# Side-chain replacements in a nanobody against a GyrI-like domain

A phenylalanine on a β-strand marked the site, lying between two loops of the starting nanobody, with a helix and a tyrosine-bearing loop of the target nearby. The target was a bacterial GyrI-like small molecule binding domain-containing protein. All structures and changes in binding described here came from computation, and none was measured.

Target sequence: MANNIYGVINKTIPQLRCAKARDIGSRYHNQAIIYLLEKWLPNSGEKLGDFPPIFHYVNVGTSVKPEQMITDVYLPLLDH

Starting nanobody: EVQLVESGGGLVQAGGSLRLSCVASGITISSHIMAWYRQPPGNERDWVATIIGSYAAYADSVKGRFTVSRDNAKNTLYLQMNSLEPEDTATYYCWDETAGIWGQGTLVTVSS

Modelled complex:
């Protein structure tokens, strides 16, 4: 039997135009993405695109303290 | 020990409605970024909706028909699915983005 217990597939992600923000701190706080959605987006003239928000966990591992965690958040926008 | 368990799937006629539940145990999801994904038969898992605080984002294919919500007192994420179409037939999965955890899935079959 195949050892693909996580359902690994090849997938192409499209080129996305995004609003990006960097969150520093515990990944349980989500301050940057909330700012993008509650404050930035309504005042930006932009609309959400047809793709989920993207979270890049830049530094991970047991040696990273929560307050030092870096998460880059990307909010895909609707193309013009 | 930590798990997400979906329920509420089943067979429904086109135009019908279903509400899916995702109950979290061993973890509190009230502040988490939560999502629903679906996997149509023979296809890849596709994004449906994401809830972040009070905001919800939806795939174009479900906008206006599906609503994601949560009840923090019950530690439960919901997906209300209205005006169901045969193309909505899939196994629906709960995803906790913050914790990196998938549920086991619940099957929704929409017949014409």
């Amino acid at each position: 039997m195949a050892n693909n217990i996580y359902g690994v597939i090849n997938k192409t992600i499209p080129q996305l135009r995004c609003a990006k923000a960097r969150d520093i701190g515990s990944r349980y706080h989500n301050q940057a993405i909330i700012y993008l959605l509650e404050k930035w987006l309504p005042n930006s003239g932009e609309k959400l695109g047809d793709f989920p928000p993207i979270f890049h966990y830049v530094n991970v591992g047991t040696s990273v303290k929560p307050e030092q965690m870096i998460t880059d958040v990307y909010l895909p926008l609707l193309d013009h | 020990e930590v798990q997400l368990v979906e329920s509420g799937g089943g067979l429904v006629q086109a135009g019908g409605s279903l509400r899916l539940s995702c109950v979290a145990s061993g973890i509190t999801i009230s502040s988490h970024i939560m999502a629903w994904y679906r996997q149509p038969p023979g296809n890849e898992r596709d994004w449906v909706a994401t809830i972040i605080g009070s905001y919800a984002a939806y795939a174009d294919s479900v906008k206006g028909r599906f609503t994601v919500s949560r009840d923090n007192a019950k530690n439960t994420l919901y997906l209300q699915m209205n005006s169901l179409e045969p193309e909505d037939t899939a196994t629906y999965y709960c995803w906790d983005e913050t914790a990196g955890i998938w549920g086991q899935g619940t099957l929704v079959t929409v017949s014409s």

Numbering ran sequentially along each chain and followed no antibody scheme. Residues belong to the nanobody unless marked as the target's. Each step was compared with the working design, the best one up to that point.

## CDR1 and CDR2 along the target loop and helix

Step 1 was S31D in CDR1, where serine had made a backbone hydrogen bond to target N30. The predicted affinity class for S31D was compromised. Aspartate kept that bond and packed against target Y28, but T98 in CDR3 lost its backbone bond to target R27. The charged side chain may have disturbed how the two loops shared this patch.

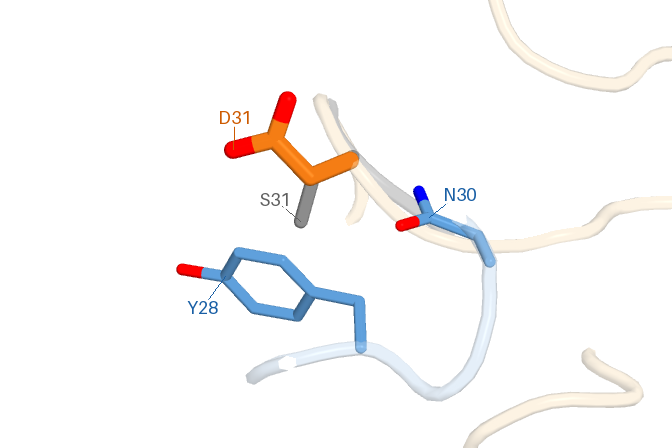
Close-up of S31D near target Y28 and N30, with the old side chain in gray, the new one in orange and target residues in blue. Only one of the repeated predictions is pictured each time, with dashes for its possible hydrogen bonds; only those that persist from model to model count as bonds in the text.

Step 2 was I33L/A59R. I33 of CDR1 had packed against target N30 and F55, while A59 of CDR2 only grazed target D50. After these replacements, the binder was predicted to show a large loss in affinity relative to the working design. No reliable complex emerged, and the change in branching could not be separated from the added arginine.

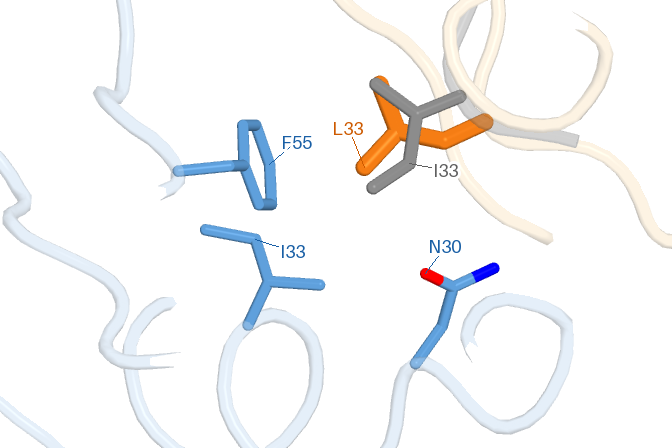
I33L with target N30, I33 and F55.

Step 3, I33Q, changed the same isoleucine alone, again at its contact with target N30 and F55. In silico, it lowered affinity sharply, and the binder could not be placed with confidence. A flexible, polar amide was probably a poor substitute for compact hydrocarbon against an aromatic ring.

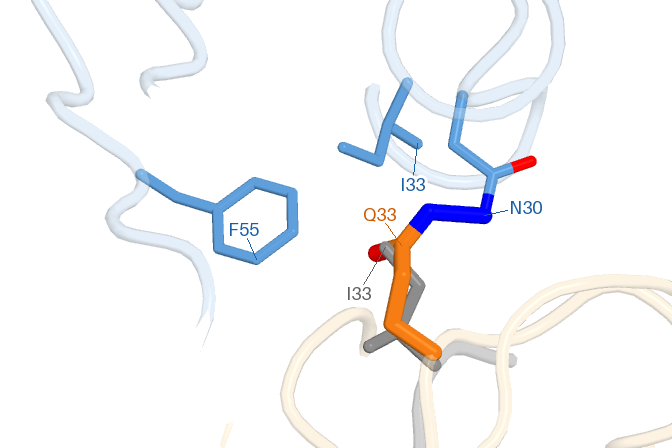
I33Q beside target N30, I33 and F55.

Step 4 was Y55W/E97D. Y55 of CDR2 had rested on target helix residues L37 and E38. E97 of CDR3 had packed against target F55 and bonded to target Y57 through both backbone and side chain. The predicted affinity class was severely compromised, with no dependable pose. The larger ring may have crowded the helix, or the shorter acid may have fallen short of target Y57.

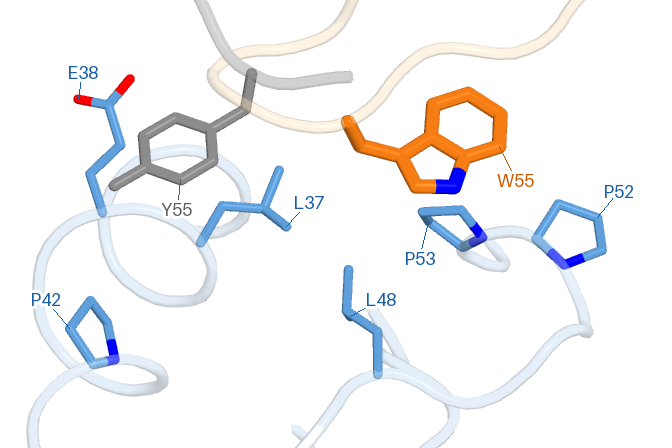
Y55W with target L37, E38 and neighboring residues.

Step 5, S31W, replaced the serine whose backbone bonded to target N30. Afterward, the modelled binder showed a large loss in affinity, and its placement was uncertain. As aspartate had also fared worse than serine, the position plausibly tolerated little added bulk.

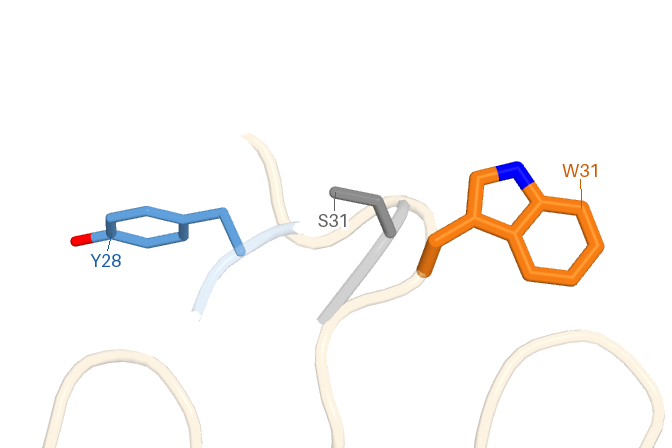
S31W near target Y28, with the variant laid onto the earlier design's pose.

Step 6 was Y55E/T98A. The tyrosine had covered target L37 and E38, and the threonine had packed against target Y28 while its backbone bonded to target R27. In silico, the pair reduced affinity greatly and gave no trustworthy complex. An acid near target E38 could have been repelled, and alanine offered less surface to target Y28, but neither effect was isolated.

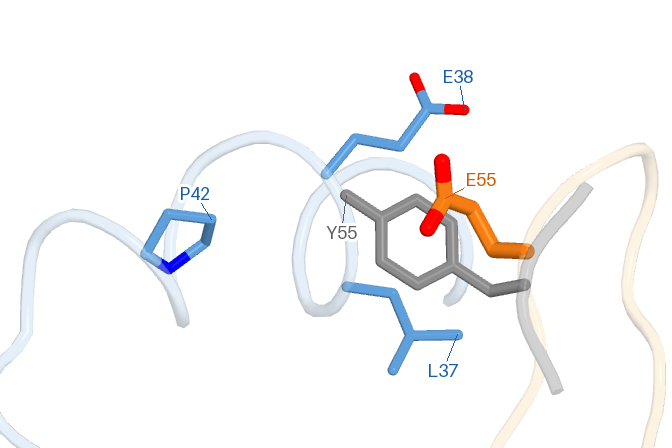
Y55E with target L37, E38 and P42.

Step 7 was I52V/Y55F, both in CDR2. I52 had packed against target I33 and L37, and Y55 against target L37 and E38. The predicted affinity class was improved, and the pair entered the working design. V52 kept both contacts, whereas F55 retained only target L37 in this model. Slightly smaller, nonpolar side chains may have seated better on the helix, although no added contact explained the gain and neither replacement was tested alone.

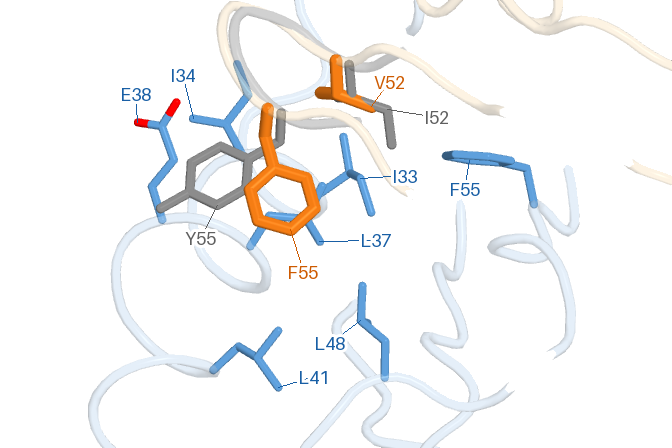
I52V/Y55F with target I33, L37, E38 and their neighbors.

## The target strand and its flanks

Step 8, E97G, removed the side chain that packed against target F55 and hydrogen-bonded to target Y57. After E97G, the binder was expected to lose much affinity relative to the working design, and no credible pose was found. Glycine could supply neither side-chain interaction and may also have loosened CDR3.

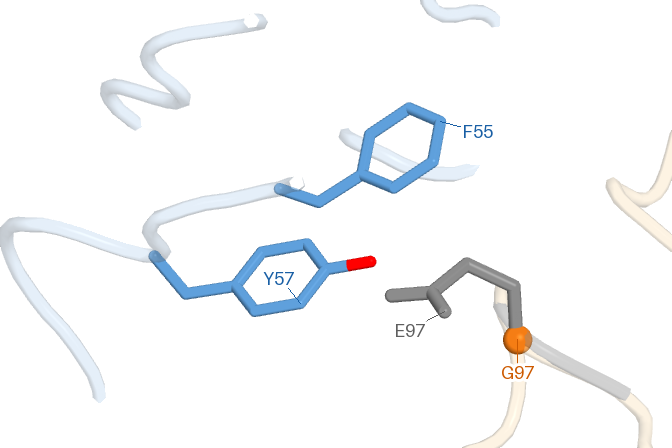
E97G near target F55 and Y57, with the variant laid onto the earlier design's pose.

Step 9, V52Y, changed the valine lying against target I33 and L37. In silico, affinity fell steeply and the binding mode became uncertain. A space that had accepted isoleucine and valine was probably too tight for a phenol ring.

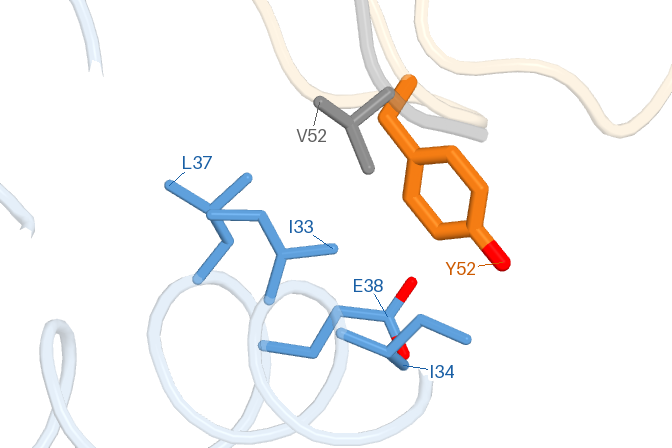
V52Y with target I33, I34, L37 and E38.

Step 10 was S31M/H32K/E97V. In the working design, S31 had just brushed target Y28, H32 had packed against it, and E97 had engaged target F55 and Y57. The predicted affinity class was heavily compromised, without a reliable complex. Valine could not reproduce the side-chain hydrogen bond of glutamate, but the two CDR1 replacements may have contributed as well.

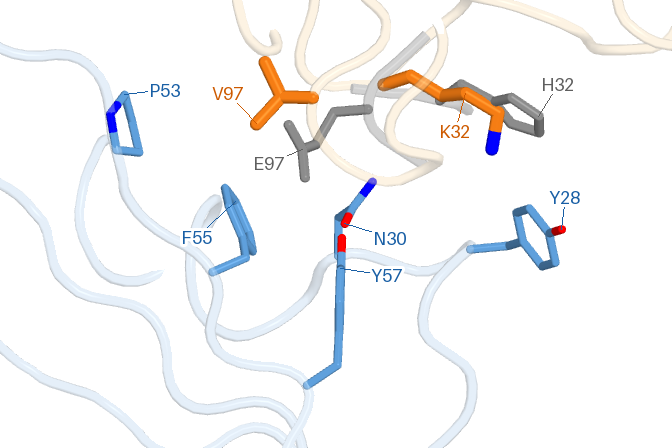
H32K and E97V with target Y28, N30, F55 and Y57.

## CDR3 at the target loop

Step 11 was T98N. Threonine had packed against target Y28 and made a backbone hydrogen bond to target R27. After T98N, the binder showed a predicted gain in affinity, and the replacement was carried forward. Asparagine preserved both contacts and added side-chain hydrogen bonds to the backbone of target R27 and to target N30. Its amide, which can both donate and accept, apparently suited this polar loop.

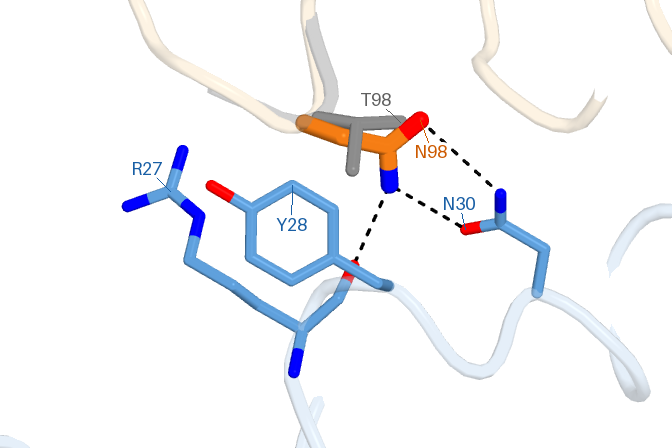
T98N with target R27, Y28 and N30.

Step 12 was H32N/E97Q/A99S. H32 had packed against target Y28, and A99 had lightly touched target R27 and Y28. E97 had kept its contacts with target F55 and Y57, and by now also made a backbone bond to target R27. In silico, the combination lowered affinity substantially. N32 and S99 made no stable contact. Q97 retained its side-chain interactions but lost both backbone bonds, and those from S31 to target N30 and from N98 to target R27 also disappeared. Both loops seemed to have shifted, though no single replacement could be blamed.

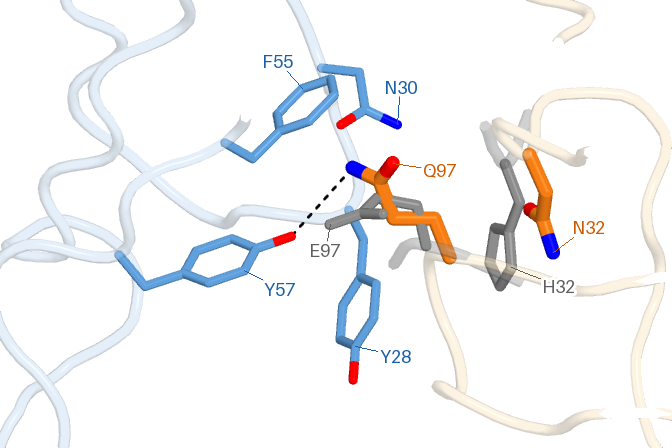
H32N and E97Q with target Y28, N30, F55 and Y57.

Step 13 was S31K/S54T/N98Q. S31 had bonded through its backbone to target N30, S54 had skimmed target E38, and N98 had engaged target R27, Y28 and N30. The predicted affinity class was compromised. K31 kept its backbone bond, while T54 had no lasting contact. Q98 kept both side-chain hydrogen bonds but lost the backbone bond to target R27. E97 lost its backbone bond to target Y57, and at target K11 a salt bridge from framework E44 gave way to a backbone bond from R45. The longer amide may have displaced CDR3, although the other replacements confounded this reading.

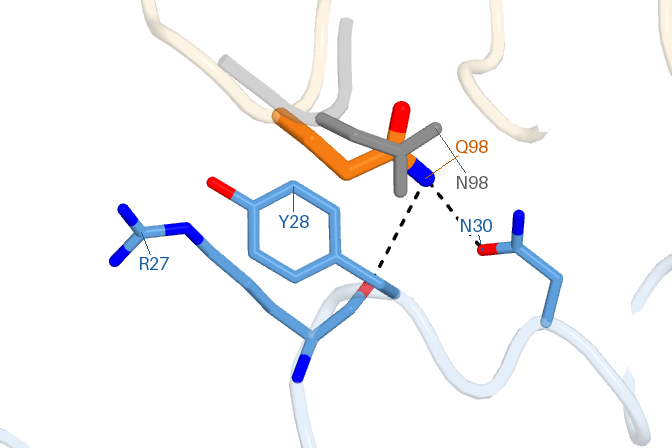
N98Q with target R27, Y28 and N30.

Step 14, N98V, exchanged the amide bonded to target R27 and N30 for a branched hydrocarbon. Afterward, the computed affinity was far below that of the working design. Valine kept the backbone bond to target R27 and the packing on target Y28, but both side-chain hydrogen bonds were gone. The E44 salt bridge and the E97 backbone bond to target Y57 were also lost, suggesting that the amide had helped position the wider interface.

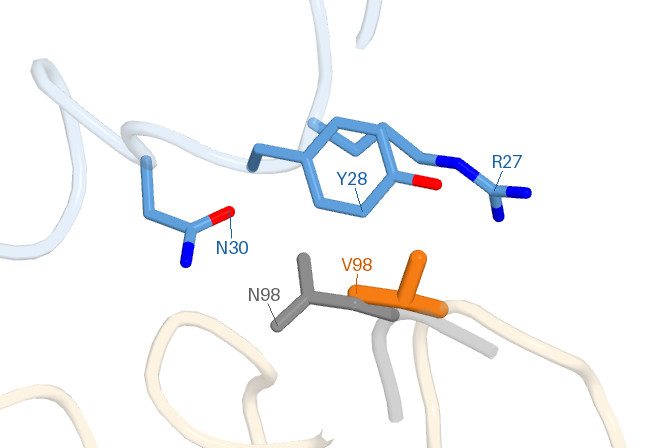
N98V beside target R27, Y28 and N30.

Step 15, N98I, placed a larger hydrocarbon at the same contact with target R27, Y28 and N30. In silico, it lowered affinity by a wide margin. Isoleucine kept the backbone bond and packed against target R27 and Y28, yet the side-chain hydrogen bonds and the E97 backbone bond to target Y57 were again absent. Extra packing apparently could not replace the polar contacts.

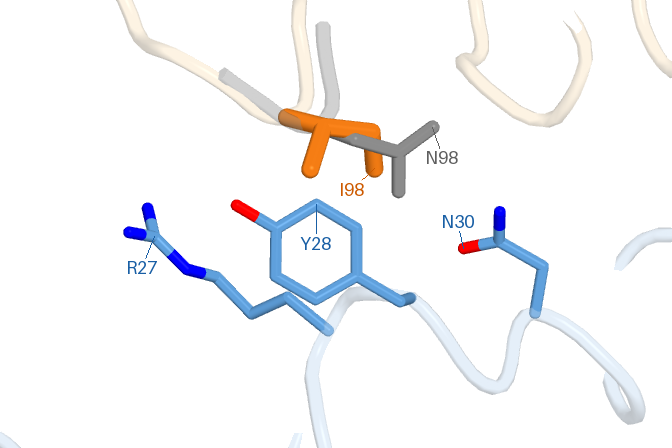
N98I beside target R27, Y28 and N30.

## CDR2 at the hydrophobic patch

Step 16 was G53S/A57L/G100A. In CDR2, G53 had made no consistent contact and A57 had scarcely reached target L48. G100 in CDR3 had grazed target R27. The predicted affinity class was improved, and all three replacements were retained. L57 packed against target L37, L48 and P53, S53 met target I34, and A100 remained marginal. Leucine plausibly filled a nonpolar space that alanine had left open, but its share of the gain was not isolated.

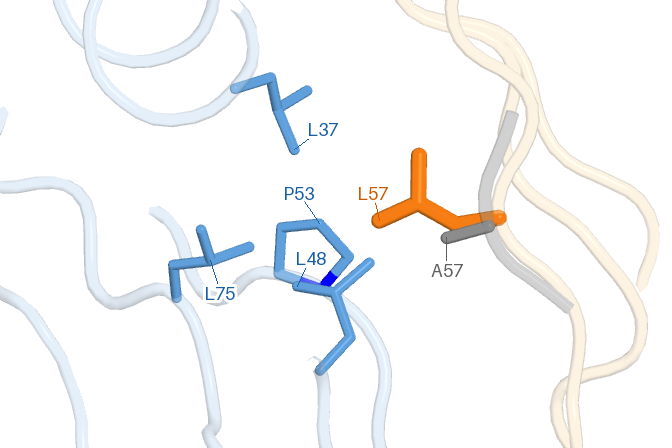
A57L with target L37, L48, P53 and L75.

## The assembled interface

The best design overall carried I52V/G53S/Y55F/A57L/T98N/G100A. Its predicted binding was far better than that of the starting nanobody, and its interface was modelled with confidence.

Final nanobody: EVQLVESGGGLVQAGGSLRLSCVASGITISSHIMAWYRQPPGNERDWVATIVSSFALYADSVKGRFTVSRDNAKNTLYLQMNSLEPEDTATYYCWDENAAIWGQGTLVTVSS

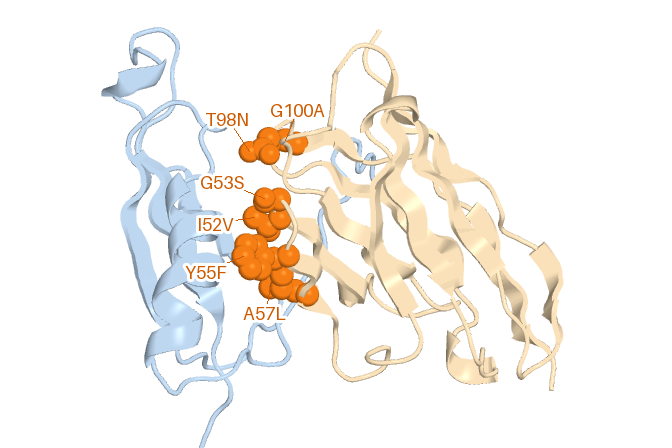
The whole final complex, with the target in pale blue, the binder in pale orange and side chains that differ from the start as orange spheres.

Against target I33, L37, L48 and P53, the predictions favored nonpolar CDR2 side chains of fitting size: valine at 52, phenylalanine at 55 and leucine at 57, with a small serine at 53 beside target I34. At target F55 and Y57, they favored isoleucine at 33 for packing and glutamate at 97 for packing and hydrogen bonding. The loop bearing target R27, Y28 and N30 was best matched by asparagine at 98, alongside the original S31 and H32. Framework W47 and D60 also contacted target residues D50 to P52, and E44 met target K11, but these were never varied.

The predictions argued against bulk at 31 or 52, a polar side chain at 33, glycine at 97 and branched hydrocarbons at 98. Tryptophan or glutamate at 55, and the other replacements at 32 and 97, also fared poorly, though only in combinations that left their individual effects uncertain.